# Nanobody mutations at an acidic and apolar protein surface

The binding site on bacterial molybdopterin-guanine dinucleotide biosynthesis protein A poses a mixed chemical problem. Acidic side chains, apolar patches and exposed backbone lie close together, mostly on loops, so a binder must cover the apolar surface without leaving buried polar groups unpaired.

Target sequence: MLHIKSAKYIGDFRLWVAFDDGTSGEVDLEDKLVGPVFEPLKDKAVFSRVSVDPELETVVWPNGADLAPEFLKELHNDQIQPMQKAHG

Starting nanobody (VHH): QVQLVESGGGLVQPGGSLRLSCAASGRLFGKLLINWVRQPPGKGLEWVSGINGKSDFIVYADSVEGRFTIIRDNDKKMVYLQMTSLKTEDTAVYYCAKDEGFSSDGSYYFSSEGQGTQVTVSS

The predicted pose of the binder on its target:
Amino acid sequence: MLHIKSAKYIGDFRLWVAFDDGTSGEVDLEDKLVGPVFEPLKDKAVFSRVSVDPELETVVWPNGADLAPEFLKELHNDQIQPMQKAHG
Amino acid sequence: QVQLVESGGGLVQPGGSLRLSCAASGRLFGKLLINWVRQPPGKGLEWVSGINGKSDFIVYADSVEGRFTIIRDNDKKMVYLQMTSLKTEDTAVYYCAKDEGFSSDGSYYFSSEGQGTQVTVSS
Repeated sequence: MLHIKSAKYIGDFRLWVAFDDGTSGEVDLEDKLVGPVFEPLKDKAVFSRVSVDPELETVVWPNGADLAPEFLKELHNDQIQPMQKAHG
Repeated sequence: QVQLVESGGGLVQPGGSLRLSCAASGRLFGKLLINWVRQPPGKGLEWVSGINGKSDFIVYADSVEGRFTIIRDNDKKMVYLQMTSLKTEDTAVYYCAKDEGFSSDGSYYFSSEGQGTQVTVSS
């Protein structure tokens, strides 16, 4: 089971996350803050208050929203791949 | 790890009231944001309400706001959904769920492992 060791706000809706499998990287959550639990995080003053709960071992926000470490890993992996779309 | 078991459903007339219960197990329950979701006949899951561990963030779907109240009791490991002014449109199987959020393609999901509890609003 994957866990988050640490997370740091790095501006806009981006985090630097470190996983307990020894990997780390940036995730951009701007397009993922949808639905009634996550929409309030579109306020950067709220989004920036992210922390890692030592018992849940993942990111949590002040309203209690959390994200699965596996989701964050997959999002990071998708975002570091070059966009292959040449034209619209 | 948390397990959630729903109860309290039944048959009520339009305008009636009903209180659903969600019994939880697991030591982390008090930290988890818990949701009520429902599945109307022949339709997919529809989000109803959510409450965080401290009960200081509470949110409702527009279709139920003002009629439903979500309540949490961490000492008893319970979440409740108090429903009033029920409409035939509220007929569904109701589940409580930990928000498991996002698939690998980024889509938002509610995962539910319980059997749910049936609410039928009918004259």

All structures and changes in binding described here are computational predictions, not experimental observations. Residues are numbered sequentially along each chain, without an antibody numbering scheme.

In the starting complex, binder Arg27, Lys31 and Lys98 form salt bridges with the target's acidic residues Asp53, Glu55 and Asp66. Binder Leu33, Trp47, Phe57 and Val59 gather around target Pro36 and Val37.

Trial 1. Phe102Arg is expected to enhance affinity. The binder's phenylalanine rests against target Lys32, Phe38, Leu67 and Phe71. Arginine keeps all but Leu67 and adds a hydrogen bond to the Val34 backbone, suggesting that its stem supplies packing while its tip finds a polar partner. Elsewhere, binder Leu32 meets target Leu56, binder Asp99 replaces Tyr108 against target Phe38, and binder Glu100 gains a backbone hydrogen bond with target Ala68. This design becomes the running best.

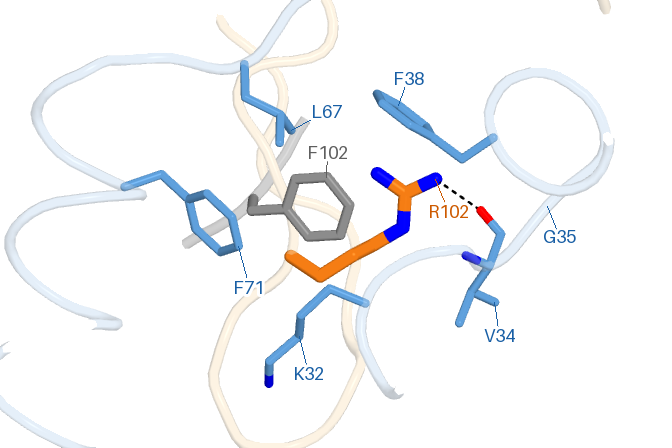
Phe102Arg, with the old side chain in gray, the new one in orange, and target residues including Lys32, Val34, Phe38 and Phe71 in blue. These views use one predicted model apiece and draw its polar contacts as dashes; the text follows the consensus of the predictions, so the two can differ.

Trial 2. Glu100Gly is strongly disfavored by the calculation. The glutamate lies against target Ala68 and shares a backbone hydrogen bond with it, whereas glycine holds no lasting contact. Glycine has the backbone atoms for that bond, so the loss may reflect how this particular binder loop settles.

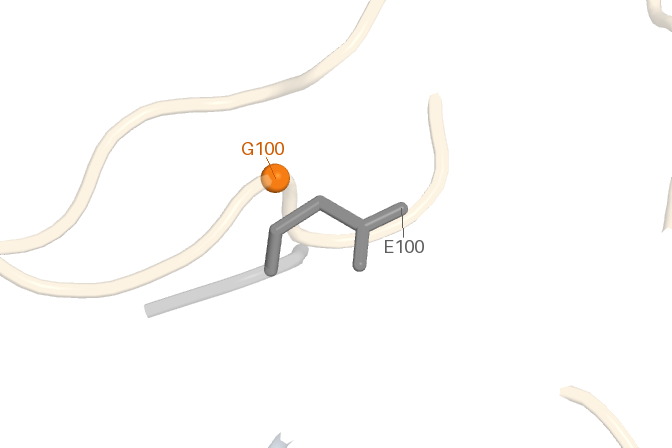
Glu100Gly, with the old binder overlaid on the new pose and no target residue near enough to draw.

Trial 3. With Leu33Val, predicted affinity falls. Both side chains touch target Val37 and Gly64, so the contacts do not explain the difference. The shorter valine may simply fill the space less well.

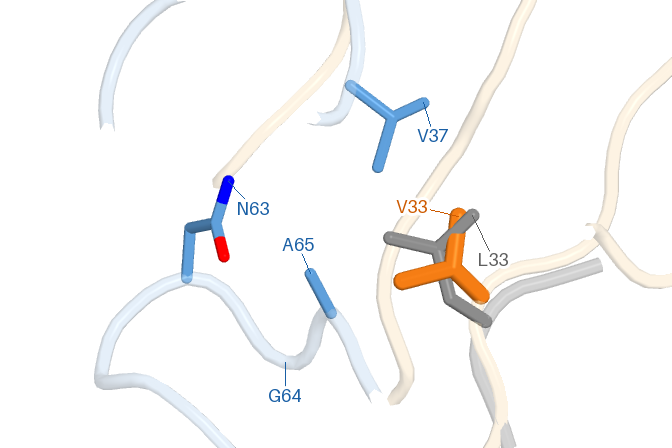
Leu33Val beside target Val37, Asn63, Gly64 and Ala65.

Trial 4. Asn52His comes out far behind in the prediction. Asparagine sits against target Asn63 and hydrogen-bonds to its backbone, while the histidine variant cannot be placed reliably. A bulkier ring plausibly fails to reproduce this close polar fit.

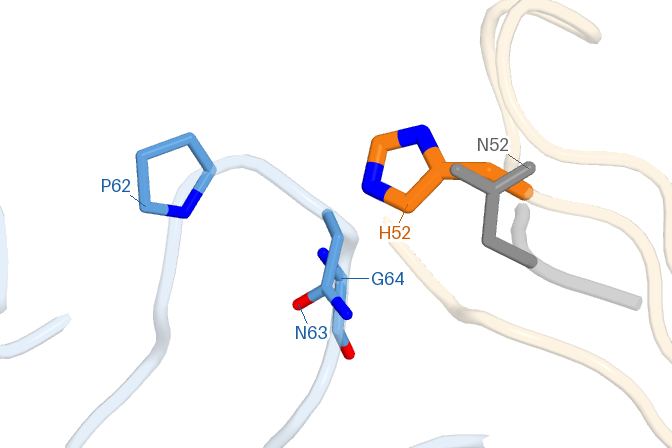
Asn52His beside target Pro62, Asn63 and Gly64.

Trial 5. Leu33Trp, Val59Met and Tyr109Val together have a strongly negative predicted effect. Originally, binder Leu33 contacts target Val37 and Gly64, binder Val59 meets Pro36, and binder Tyr109 meets Phe71. The variant has no dependable binding geometry. Crowding by tryptophan is possible, but no single mutation can be blamed.

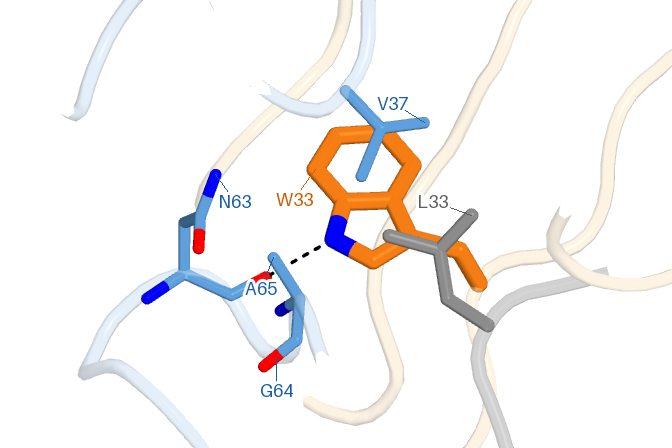
Leu33Trp beside target Val37, Asn63, Gly64 and Ala65.

Trial 6. Leu33Gly, Lys98Arg and Tyr109Asn are expected to reduce affinity sharply. They remove the side chain against target Val37, reshape the charged partner of target Asp66, and take an aromatic ring away from target Phe71. The resulting complex is too uncertain to assign contacts, and the three effects cannot be separated.

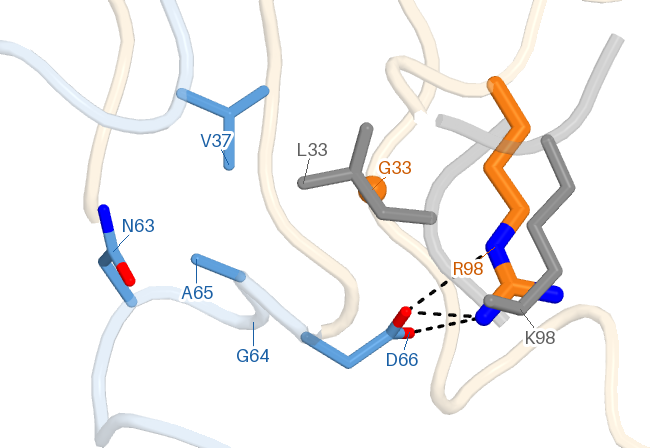
Leu33Gly and Lys98Arg with target residues including Val37, Gly64 and Asp66.

Trial 7. Phe57Leu makes predicted affinity fall steeply. The binder's ring spans target Val37, Pro40 and Asn63, and with leucine the model finds no convincing arrangement. Apolar character alone appears insufficient here, perhaps because a flat face is needed.

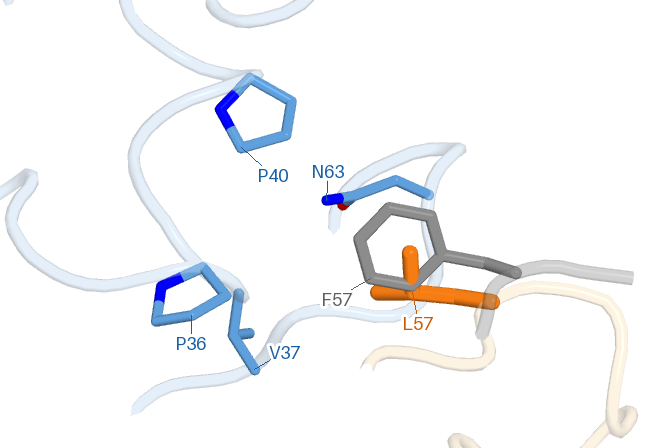
Phe57Leu beside target Pro36, Val37, Pro40 and Asn63.

Trial 8. Glu100Gln is disfavored by the calculation. Glutamine only grazes target Leu67, and both the packing and the backbone bond with Ala68 disappear. Removing the charge at similar size thus brings no predicted benefit, despite the nearby target Asp66.

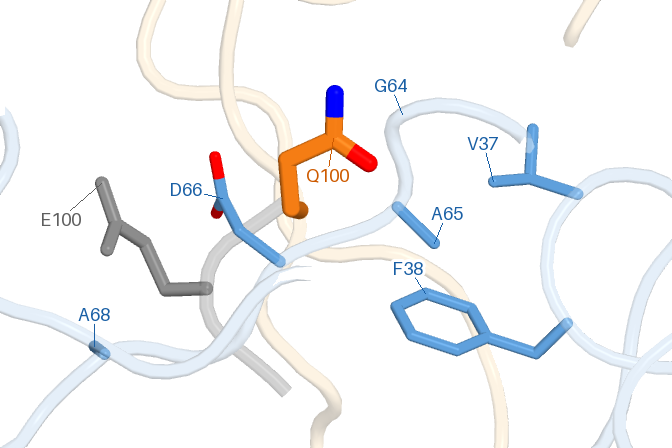
Glu100Gln with target residues including Phe38, Asp66 and Ala68.

Trial 9. Phe57Tyr comes out behind in the prediction. Tyrosine keeps target Asn63 and hydrogen-bonds to the Pro36 backbone, but gives up Val37 and Pro40. Binder Val59 also leaves target Pro36, and binder Arg102 loses its contacts with target Lys32 and Val34. Accommodating the hydroxyl may shift the binder at a cost that the new bond does not repay.

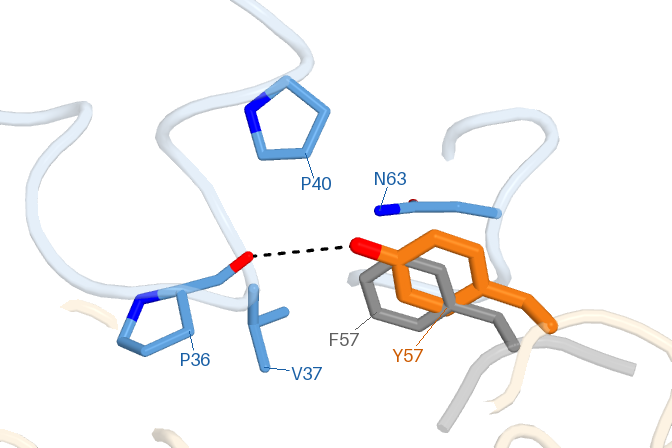
Phe57Tyr beside target Pro36, Val37, Pro40 and Asn63.

Trial 10. For Ser104Leu, the predicted effect is negative. Serine only brushes target Lys32 and Asp78, whereas leucine makes a backbone hydrogen bond to Lys32 and lies against Glu74, Leu75 and Asp78. Binder Glu100, however, loses its packing with target Ala68. That loss, or an apolar group placed between carboxylates, may outweigh the added contact.

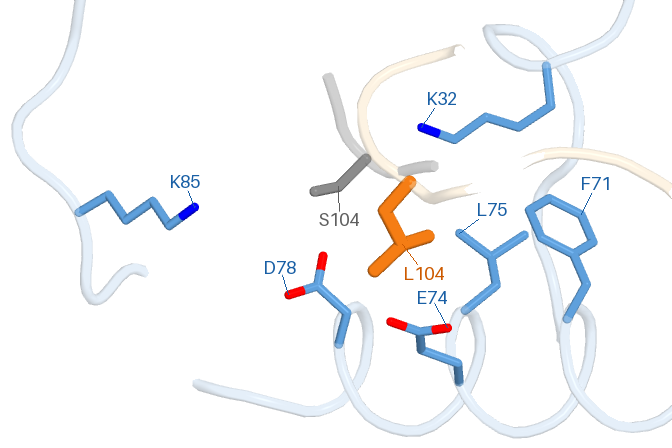
Ser104Leu with target residues including Lys32, Glu74, Leu75 and Asp78.

Trial 11. Phe57Met is expected to reduce affinity greatly. The ring's contacts with target Val37, Pro40 and Asn63 give way to an uncertain placement of the binder. Like leucine, methionine fares worse than tyrosine, which supports a preference for an aromatic ring.

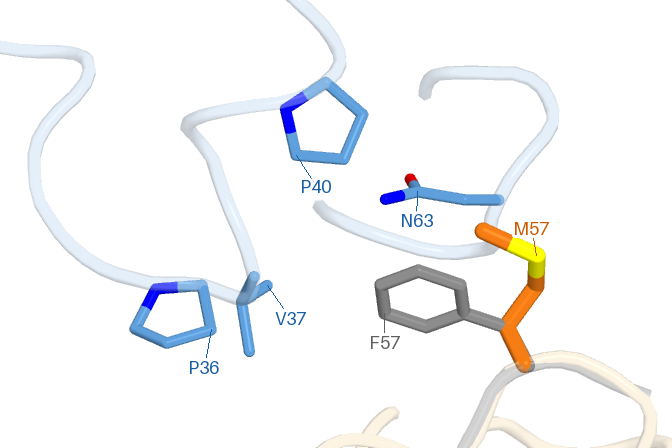
Phe57Met, with the variant overlaid on the earlier design's pose, beside target Pro36, Val37, Pro40 and Asn63.

Trial 12. With Phe57Trp, Ser104Gly and Asp105Pro, predicted affinity rises. Tryptophan retains target Val37 and Asn63 but not Pro40, and glycine trades faint contacts with Lys32 and Asp78 for one with Phe71. Where aspartate had no stable partner, proline nestles against target Lys32, Phe38, Leu67 and Phe71. Binder Leu32 and Val59 lose their packing, and Glu100 its backbone bond. Proline's coverage of the apolar patch is a plausible source of the gain, although no variant isolates it. All three mutations join Arg102 in the running best.

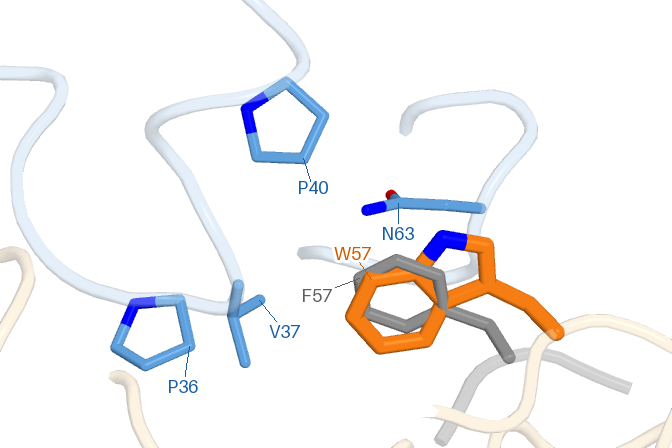
Phe57Trp beside target Pro36, Val37, Pro40 and Asn63.

Trial 13. The combination of Leu28Gly, Pro105Met and Gly106Glu is disfavored by the calculation. Position 28 keeps only a trace of its contact with target Glu55 and Leu56, methionine leaves the patch that proline covered, and glutamate loses glycine's light touch on Val34. Binder Lys31 also stops packing against target Glu55, though binder Leu32 regains Leu56. Lost packing at either 28 or 105 could account for the result.

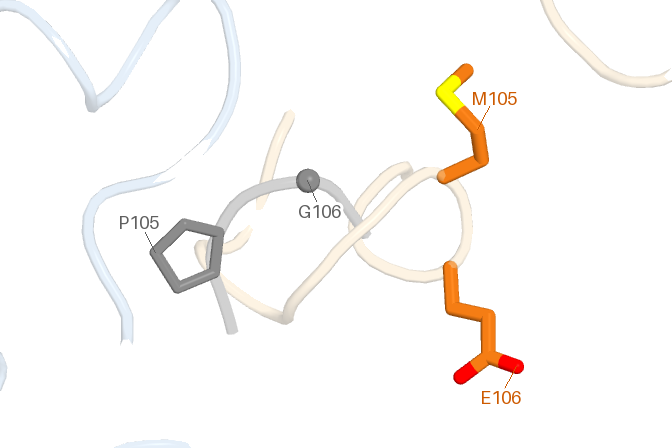
Pro105Met and Gly106Glu, with the old binder overlaid on the new pose and no target residue near enough to draw.

Trial 14. Glu100Gly, made on the current running best, comes out ahead in the prediction and is carried forward. Here glutamate lies against target Asp66, Leu67 and Ala68 without the backbone bond to Ala68. Glycine restores that bond and removes a negative charge beside Asp66. The same mutation is strongly disfavored in trial 2, so the mutations of trial 12 probably alter what this binder loop can accommodate.

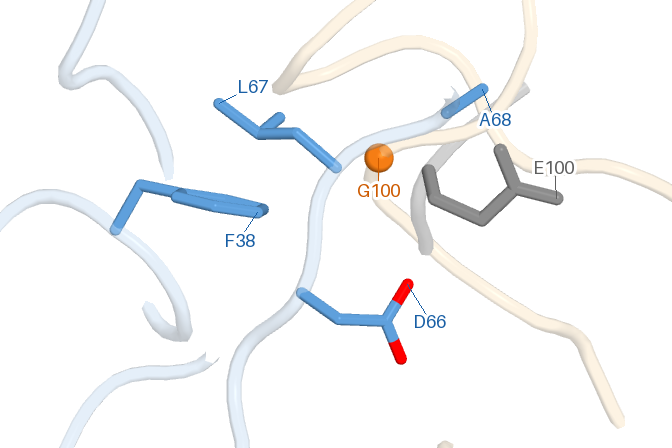
Glu100Gly beside target Phe38, Asp66, Leu67 and Ala68.

Trial 15. Gly106Phe leaves predicted affinity essentially unchanged. Glycine scarcely reaches target Val34, while phenylalanine covers Val34, Gly35 and Pro36. The contacts do not explain why this brings no gain, and the running best keeps glycine.

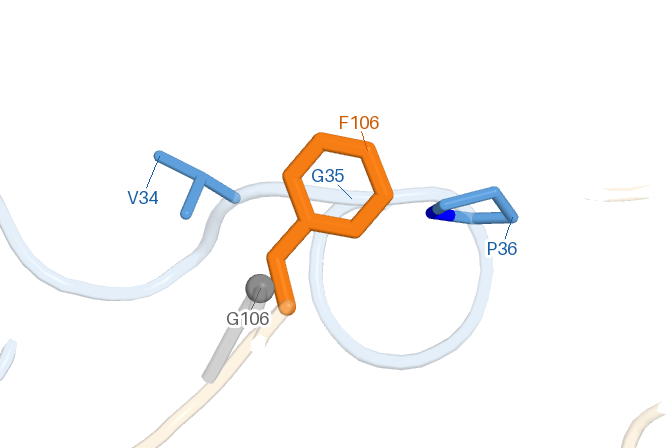
Gly106Phe beside target Val34, Gly35 and Pro36.

Trial 16. Gly100Met has a large negative predicted effect. The backbone bond with target Ala68 dwindles to a marginal contact, and binder Arg102 loses its packing against target Glu70. In this version of the loop, a long side chain probably hinders the close approach of the two backbones.

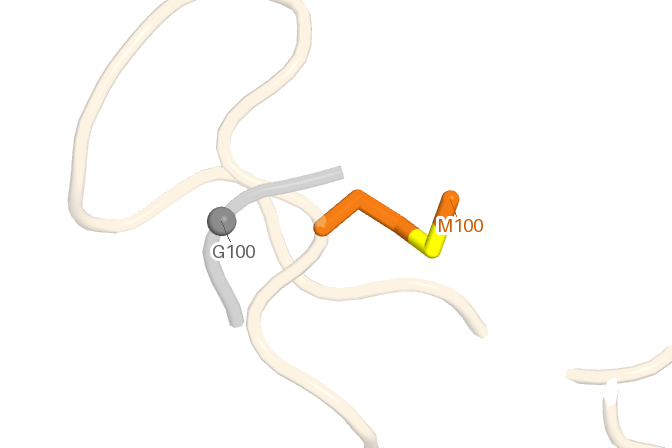
Gly100Met, with the old binder overlaid on the new pose and no target residue near enough to draw.

The best design overall is that of trial 14, carrying Phe57Trp, Glu100Gly, Phe102Arg, Ser104Gly and Asp105Pro. It comes out far ahead of the starting nanobody in the prediction, and its interface is modelled with confidence.

Final sequence: QVQLVESGGGLVQPGGSLRLSCAASGRLFGKLLINWVRQPPGKGLEWVSGINGKSDWIVYADSVEGRFTIIRDNDKKMVYLQMTSLKTEDTAVYYCAKDGGRSGPGSYYFSSEGQGTQVTVSS

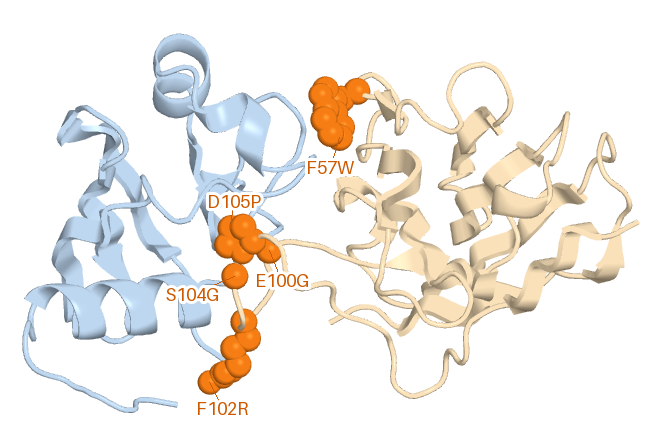
The whole final complex, with the target in pale blue, the binder in pale orange, and side chains that differ from the start as orange spheres.

Against this target, the predictions favor a binder that pairs the acidic residues with positive charges and fits the apolar patches closely. Binder Lys31 pairs with target Asp53 and Glu55, Lys98 with Asp66, and Arg102, in its final placement, with Glu74. Of these, only Arg102 is tested alone. Packing comes from binder Leu28 against target Leu56, Trp47 against Pro36, Leu33 and an aromatic residue at 57 against Val37, and Pro105 against Phe38, Leu67 and Phe71. The target backbone is held at Asn63 by binder Asn52 and at Ala68 by position 100, where glycine is favored only with Trp57, Gly104 and Pro105 in place.

The predictions argue against leucine, methionine or tyrosine at binder position 57, valine at 33, histidine at 52, glutamine or methionine at 100, and leucine at 104. They do not reward added contact for its own sake, especially when it displaces existing packing or backbone hydrogen bonds.